Reading a minibinder interface on a streptococcal kinase-family protein

The target is a Streptococcus protein from the family of sphingosine kinase and enzymes related to diacylglycerol kinase, and the sequence may cover just one domain. The starting binder is a 68-residue design with two helices.

Target: MTLYILANPNAGSHTAEHIIFKIKESYPQLAVNIFMTVGPEDEKRQIEAILKEFVSSEDQLMILGGDGTLSKALRFWPASLPFAYYPTGSGNDFAKAMNITSLYRSVDAILEGKKVGYMF

Starting design: SKRLEEIKRLLAEYKRVNRRIEEVEKRVKETGSEEDKEELKRLREEREDLMADIAVKAFFEAWDRARQ

Folding the sequences together gives this model.
């Protein structure tokens, strides 16, 4: 059981570090494997590397970045596989105004047993 | 459902903090108070911590349910 994290370090915020800290604080024995994008169009390479190891019944993907990182990653992530997205990019004000609605939607989706993408 | 109860508690706190932020943002816009700017910074940090805590707990609740 492994959590795979795809992160774009150029998203320019400490939010990714904060999320990773919260995960490790809450689940200190969880195997966490972090894949950092290192340049343009690196999401394909990283997603392909994750998919070589990913066990769909056991593992999960979390994407930490902006909407560009998300959209690029989802081009290569199989639509049948689950994922979570936590925004860490600089496009802040509209997303922050919508945050409480997104949190309620994610909680409702979890309670309904939905296994596909969670947008926080 | 101890995790779900904690998520509900954190959502209520998130709503409270958001309301405070809206109030303080108005005062900063109207007065430019340095005290209110510092309070706004602290409130925004608190909101980010609540968001992260809720998201992590919700994510692991979903993951645990998917594996059952």
């Amino acid at each position: 059981m492994t959590l795979y994290i795809l992160a774009n370090p150029n998203a320019g915020s400490h939010t990714a570090e904060h999320i990773i800290f919260k995960i490790k604080e809450s689940y200190p024995q969880l195997a966490v494997n972090i894949f950092m994008t290192v340049g343009p169009e690196d999401e394909k390479r990283q997603i392909e590397a994750i998919l070589k190891e990913f066990v769909s019944s056991e593992d999960q993907l979390m994407i930490l970045g902006g909407d560009g990182t998300l959209s690029k990653a989802l081009r290569f992530w199989p639509a049948s596989l689950p994922f979570a997205y936590y925004p860490t990019g600089s496009g802040n004000d509209f997303a922050k105004a919508m945050n409480i609605t997104s949190l309620y939607r994610s909680v409702d989706a979890i309670l309904e047993g939905k296994k596909v993408g969670y947008m926080f | 459902s101890k995790r779900l109860e904690e998520i509900k508690r954190l959502l209520a706190e998130y709503k409270r903090v958001n309301r405070r932020i809206e109030e303080v943002e108005k005062r900063v816009k109207e007065t430019g108070s340095e005290e209110d700017k510092e309070e706004l910074k602290r409130l925004r940090e608190e909101r980010e911590d609540l968001m992260a805590d809720i998201a992590v707990k919700a994510f692991f609740e979903a993951w645990d349910r998917a594996r059952q």

The structures here are computed, and each change in binding reflects how a prediction rates that variant's interface, so nothing is measured.

The binder's second helix makes most of the contact. Its E48, D49, A52 and V56 follow the target helix that carries T15, H18 and K22, while its M51 and A55 lie against target Y86. Further along, binder F59 and W63 cover target strand residues and nearby loops, and binder F60 meets target I23, Y27 and L30. The first helix adds contacts with target Y27, I100, Y104 and L111. Each candidate is built on the best design so far, which I'll call the working design, and compared with it.

Candidate 1. When you put F59->E/E61->N into the binder, predicted affinity for the target falls sharply. Both positions are on the second helix. Binder F59 rests against target L3, Q60, M62 and A84, whereas E61 only grazes target I110. The variant cannot be placed reliably, so there are no new contacts to read. Trading an aromatic ring for a carboxylate on a largely nonpolar patch is the likelier cause, though the swaps are not tested separately. Both are dropped.

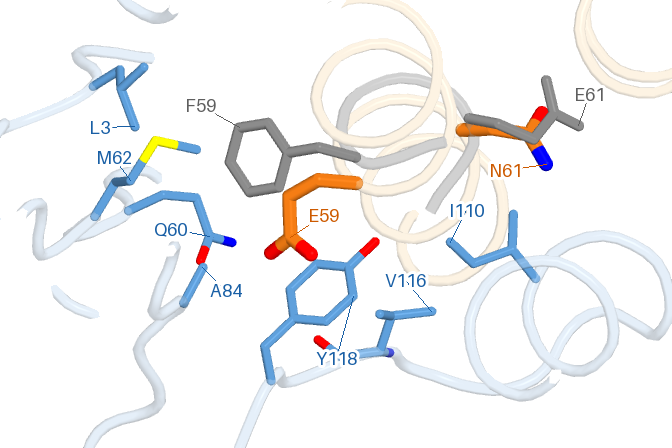
F59->E/E61->N near target L3, Q60, M62, A84 and I110, with old side chains in gray, new ones in orange and target residues in blue. Here and below, any dashes link polar atoms that lie close in one sampled model; the text follows the consensus of the predictions, so the two can differ.

Candidate 2. Here's the takeaway for A55->Q: predicted binding deteriorates. The alanine, midway along the second helix, touches target Y86 and F120, and glutamine keeps only Y86. Elsewhere, binder E48 loses its hydrogen bond to target T15, and binder M51 and W63 lose contact with target N99 and E58, respectively. A longer, polar side chain probably fits badly here and disturbs how the helix sits. Alanine stays.

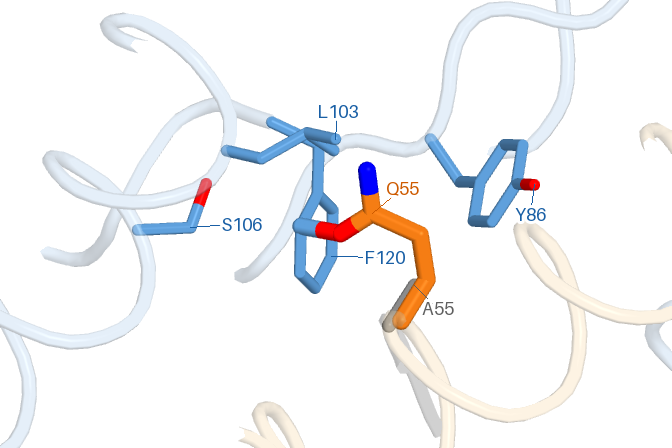
A55->Q with target Y86, L103, S106 and F120.

Candidate 3. In the D64->N variant, predicted recognition of the target is about equal to that of the working design. The aspartate, late in the second helix, just brushes target Y27, and the asparagine has no consistent partner. Binder I7 and L11 pick up target V107, and binder R67 forms a salt bridge with target E58, with no net benefit. The charge at this peripheral position seems to matter little, and the swap is not kept.

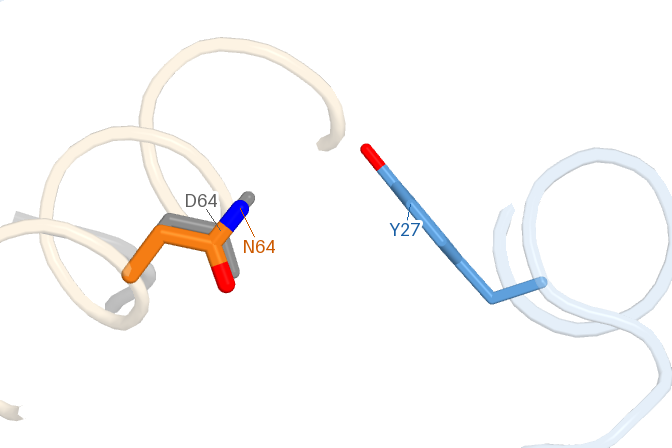
D64->N beside target Y27.

Candidate 4. With M51->F, the prediction is that the binder may well bind the target more avidly. Methionine at this second-helix position lies against target Y86 and N99. Phenylalanine keeps Y86 and exchanges N99 for target F94, M98, L103 and F120. A broad, rigid ring plausibly fills this aromatic and aliphatic pocket better than a slim, flexible chain. The gain comes even though binder E48 loses its hydrogen bond to target T15. F51 goes into the working design.

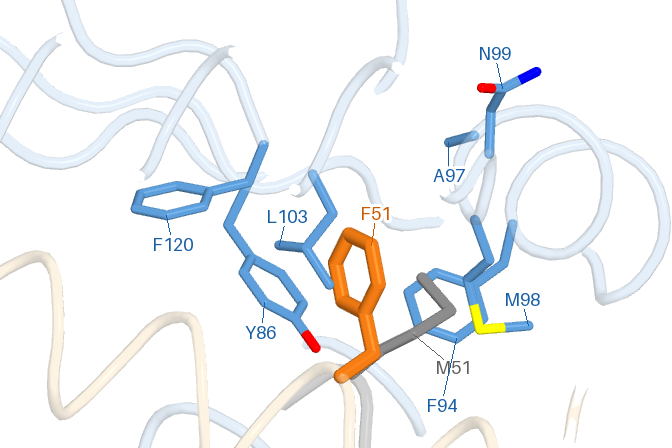
M51->F among target Y86, F94, M98, N99, L103 and F120.

Candidate 5. Next is R47->Q, and relative to the working design, predicted binding is essentially unchanged. The arginine, one turn before binder F51, leans on target M98, while glutamine only skims target I100. The first helix gains contacts with target Y104 and L111 but loses one with L103, and binder F51 lets go of target M98 and F120. These changes may simply offset one another. R47 stays.

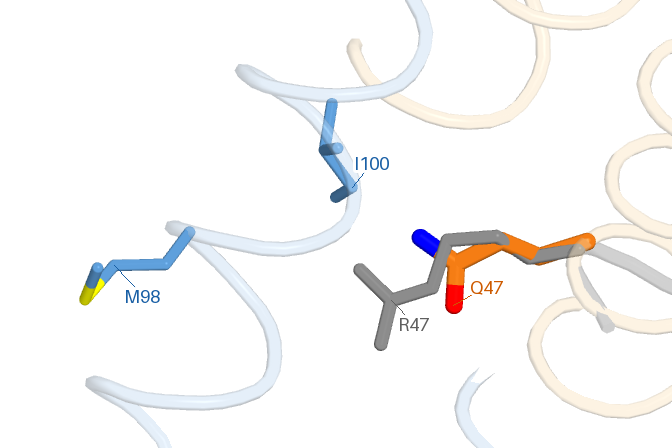
R47->Q near target M98 and I100.

Candidate 6. According to the prediction, W63->N makes the binder far worse at holding the target. Near the end of the second helix, the tryptophan spreads across target M1, T2, L3, L30, E58, D59 and Q60, and hydrogen bonds to the backbone of E58. With asparagine, no dependable bound arrangement emerges. A small amide can hydrogen bond, but it cannot cover the surface that an indole does, which suggests W63 is an anchor. Tryptophan stays.

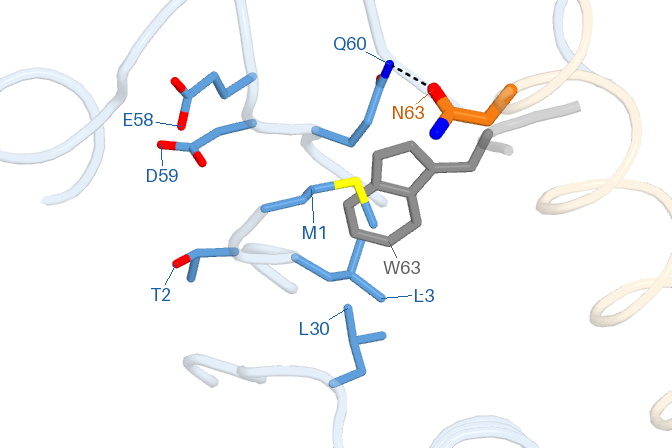
W63->N with target M1, T2, L3, L30, E58, D59 and Q60.

Candidate 7. Put F60->M/A62->N into the second helix, and predicted affinity holds about level. Binder F60 contacts target I23, Y27 and L30, of which methionine retains only Y27. Binder A62 touches target I110 and Y118, whereas asparagine meets I110, V116 and M119 and hydrogen bonds to the V116 backbone. The surrounding contacts rearrange as in candidate 5. A loss at 60 could be balanced by a gain at 62, or both could be minor. Neither swap is carried forward.

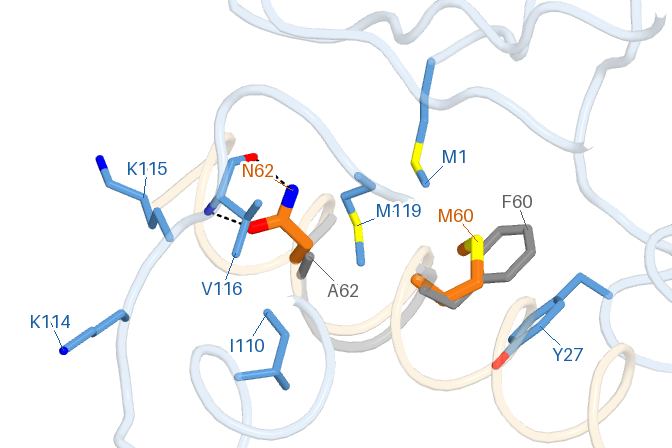
F60->M/A62->N with target Y27, I110, V116 and M119.

Candidate 8. The takeaway for A58->D/A66->M is that predicted binding improves. On the second helix, A58 touches target F120, while aspartate hydrogen bonds to target Y86 and contacts V107. Binder A66 has no regular partner, and methionine only brushes target Q60 and P82. The binder also shifts: its E48 now hydrogen bonds to the side chain and backbone of target T15, while its L4 and L11 lose contacts with target L111, L103 and Y104. A carboxylate is a good partner for a tyrosine hydroxyl, so D58 is an appealing explanation, but neither swap is isolated. Both join the working design.

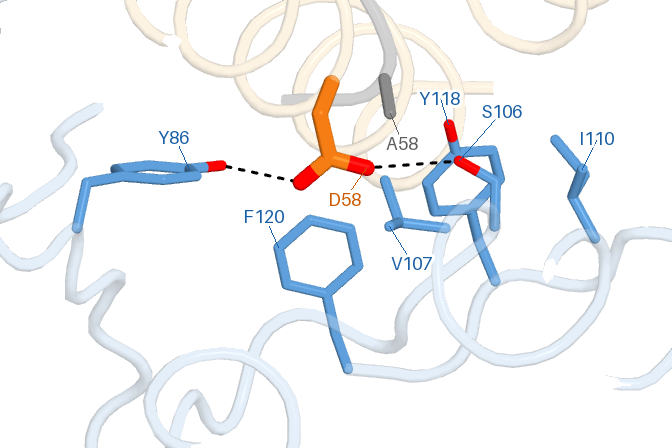
A58->D with target Y86, V107 and F120.

Candidate 9. In the D49->I variant, modelled recognition of the target matches that of the working design. This second-helix aspartate hydrogen bonds to target H18 and forms a salt bridge with target K22. Isoleucine merely rests against H18. Binder E48 moves its hydrogen bonding from target T15 to the H14 backbone, and binder V56 gains contact with target K22. Polar pairs at the edge of an interface compete with water, which may explain why losing these costs so little. D49 stays.

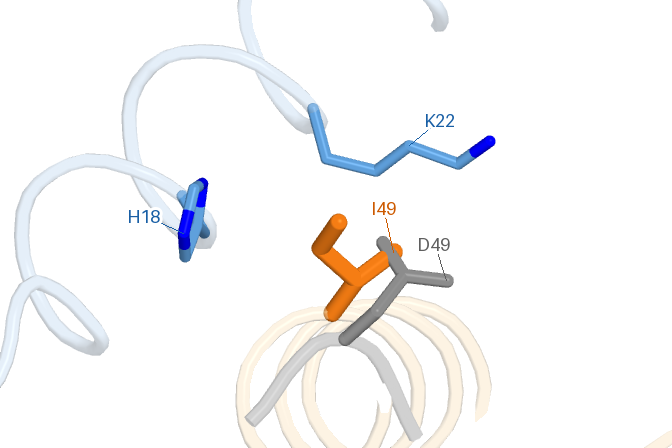
D49->I beside target H18 and K22.

Candidate 10. With R47->Q, now on the updated working design, the binder is expected to bind much as before. In the shifted arrangement, neither arginine nor glutamine makes lasting contact with the target. Binder D53 loses some close contact with target K22, to no evident effect. Together with candidate 5, this suggests the arginine contributes little. The working design is unchanged.

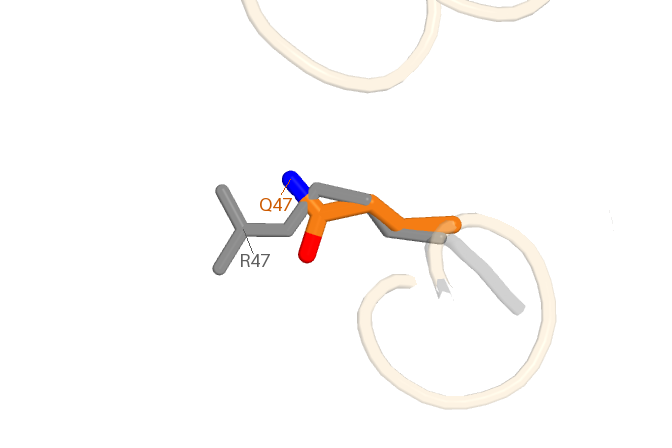
R47->Q, with no target residue close enough to be drawn.

Candidate 11. For D53->N, predicted binding stays level with the working design. The aspartate, in the middle of the second helix, forms a salt bridge with target K22, and asparagine lies against the same lysine with a hydrogen bond instead. Binder V56 and F59 lose contact with target I19 and L103, respectively. A neutral acceptor appears to be enough, perhaps because binder D49 still supplies a negative charge nearby. The swap is not kept.

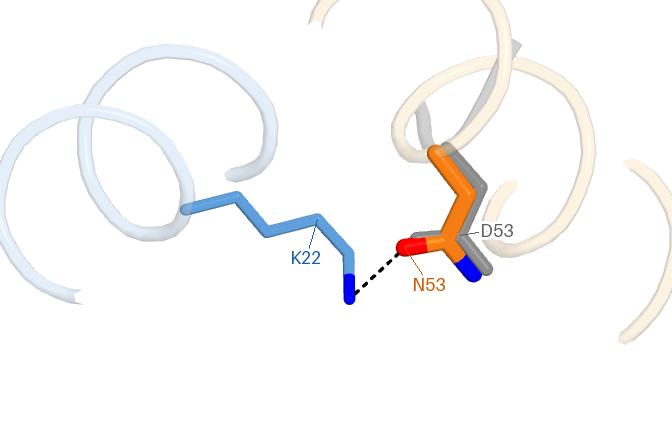
D53->N beside target K22.

Candidate 12. According to the prediction, K15->R leaves the binder no better or worse at holding the target. This first-helix lysine has no stable contact with the target, and arginine only just reaches target F120. The charge is preserved and the position is marginal, so there is probably little to gain or lose. K15 stays.

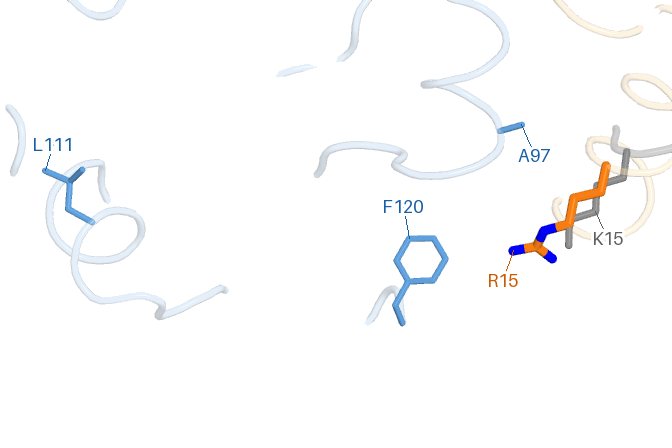
K15->R with target A97, L111 and F120.

Candidate 13. When you put E48->D/V56->T into the second helix, computed affinity drops steeply. Binder E48 lies against target H14 and T15 and hydrogen bonds to T15, but the shorter aspartate only grazes T15 and H18. Binder V56 contacts target I19 and I23, and threonine keeps only I23. The binder shifts, and its contact with target L103 passes from F59 to D58. Lost reach at 48, a hydroxyl against isoleucines at 56, or both could be responsible. Both swaps are dropped.

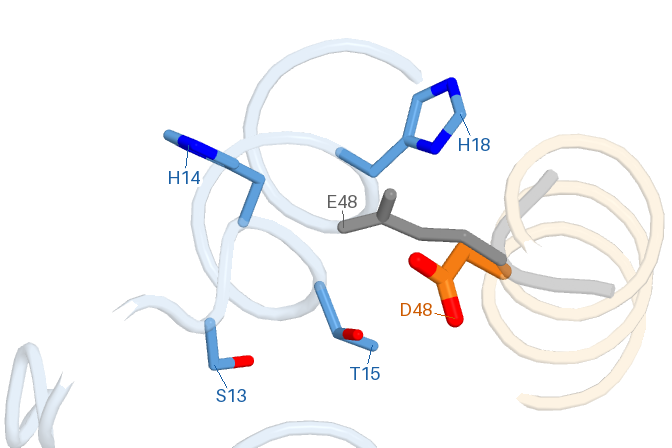
E48->D with target S13, H14, T15 and H18.

Candidate 14. The upshot of A52->I/I54->E is that predicted binding deteriorates badly. On the second helix, A52 nestles against target H18, I19 and K22, and I54 touches target F94. The variant yields no trustworthy complex. A branched side chain may crowd the spot where the helices meet, and glutamate would put a charge beside a nonpolar ring, but the pair does not tell us which matters more. Neither is kept.

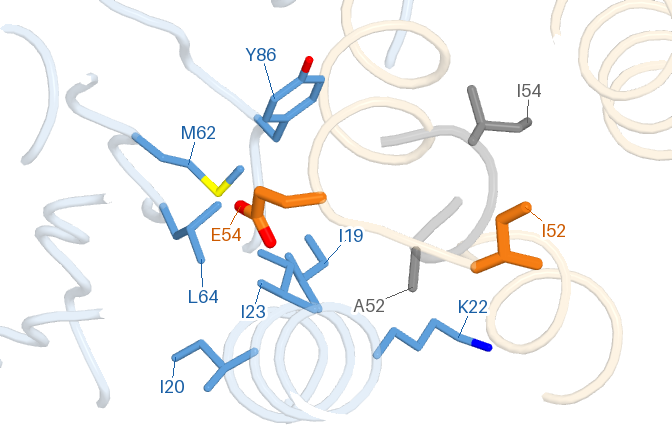
A52->I/I54->E laid onto the earlier design's pose, with target I19, K22, I23 and Y86.

Candidate 15. In the F51->Y variant, predicted recognition of the target is improved over the working design. By now binder F51 sits against target T15, Y86, P87 and F94. Tyrosine keeps T15 and P87, trades Y86 and F94 for A97, and hydrogen bonds to the P87 backbone. The binder shifts again, with its V56 losing target I19 and its F59 losing target L103. The likely advantage is that tyrosine preserves the ring that helped in candidate 4 and adds a hydroxyl with a partner in reach. Y51 goes into the working design.

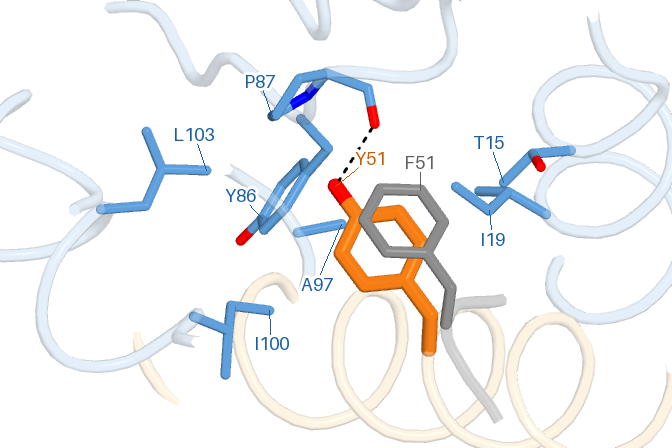
F51->Y with target T15, Y86, P87 and A97.

Candidate 16. With E48->M, the binder is predicted to bind about as well as before. Glutamate hydrogen bonds to the side chain and backbone of target T15, while methionine lies along target H14, T15 and H18 without those bonds. Broader surface contact may make up for them. Given candidate 13, length could matter more than charge here, although V56->T clouds that comparison. E48 stays.

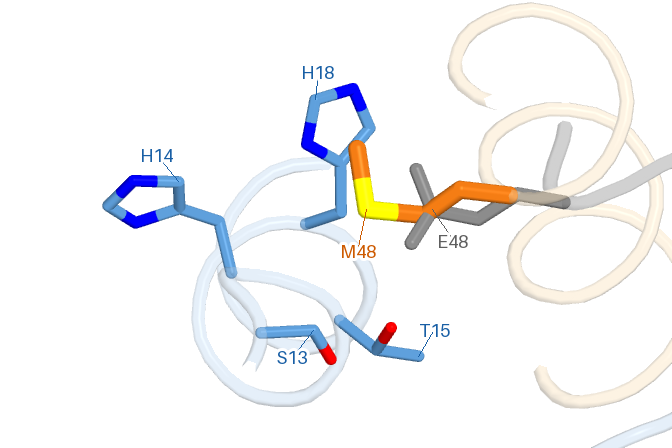
E48->M with target S13, H14, T15 and H18.

The best design overall is candidate 15, which carries M51->Y/A58->D/A66->M relative to the start. It is predicted to bind far better than the starting design, and its interface is modelled with confidence.

Final design: SKRLEEIKRLLAEYKRVNRRIEEVEKRVKETGSEEDKEELKRLREEREDLYADIAVKDFFEAWDRMRQ

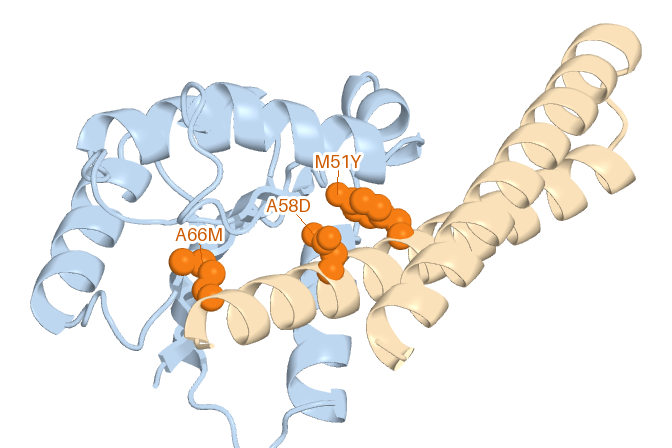
The whole final complex, with the target in pale blue, the binder in pale orange and side chains that differ from the start as orange spheres.

So what does this target want? The predictions favor a binder whose second helix carries the interface with large aromatic side chains. That means W63 over target M1, L3, L30 and Q60, and probably F59 against target L3, M62, A84 and Y86. At binder 51, phenylalanine improves on methionine, and tyrosine, which bonds to the target P87 backbone, does better still. The predictions also favor D58, hydrogen bonded to target Y86, together with M66, although their contributions are not separated.

Between these residues, the modelled fit favors alanine at binder 55 and, on the weaker evidence of paired swaps, a small residue at 52, nonpolar ones at 54 and 56, and a long side chain at 48. Binder positions 15, 47, 49, 53 and 64 each tolerate the swap tried there, so no single salt bridge to target K22 looks essential. The things to avoid are replacing the aromatic anchors with small or charged groups, crowding the close-fitting alanines at 52 and 55, and putting polar groups against nonpolar target surface with no partner to bond to.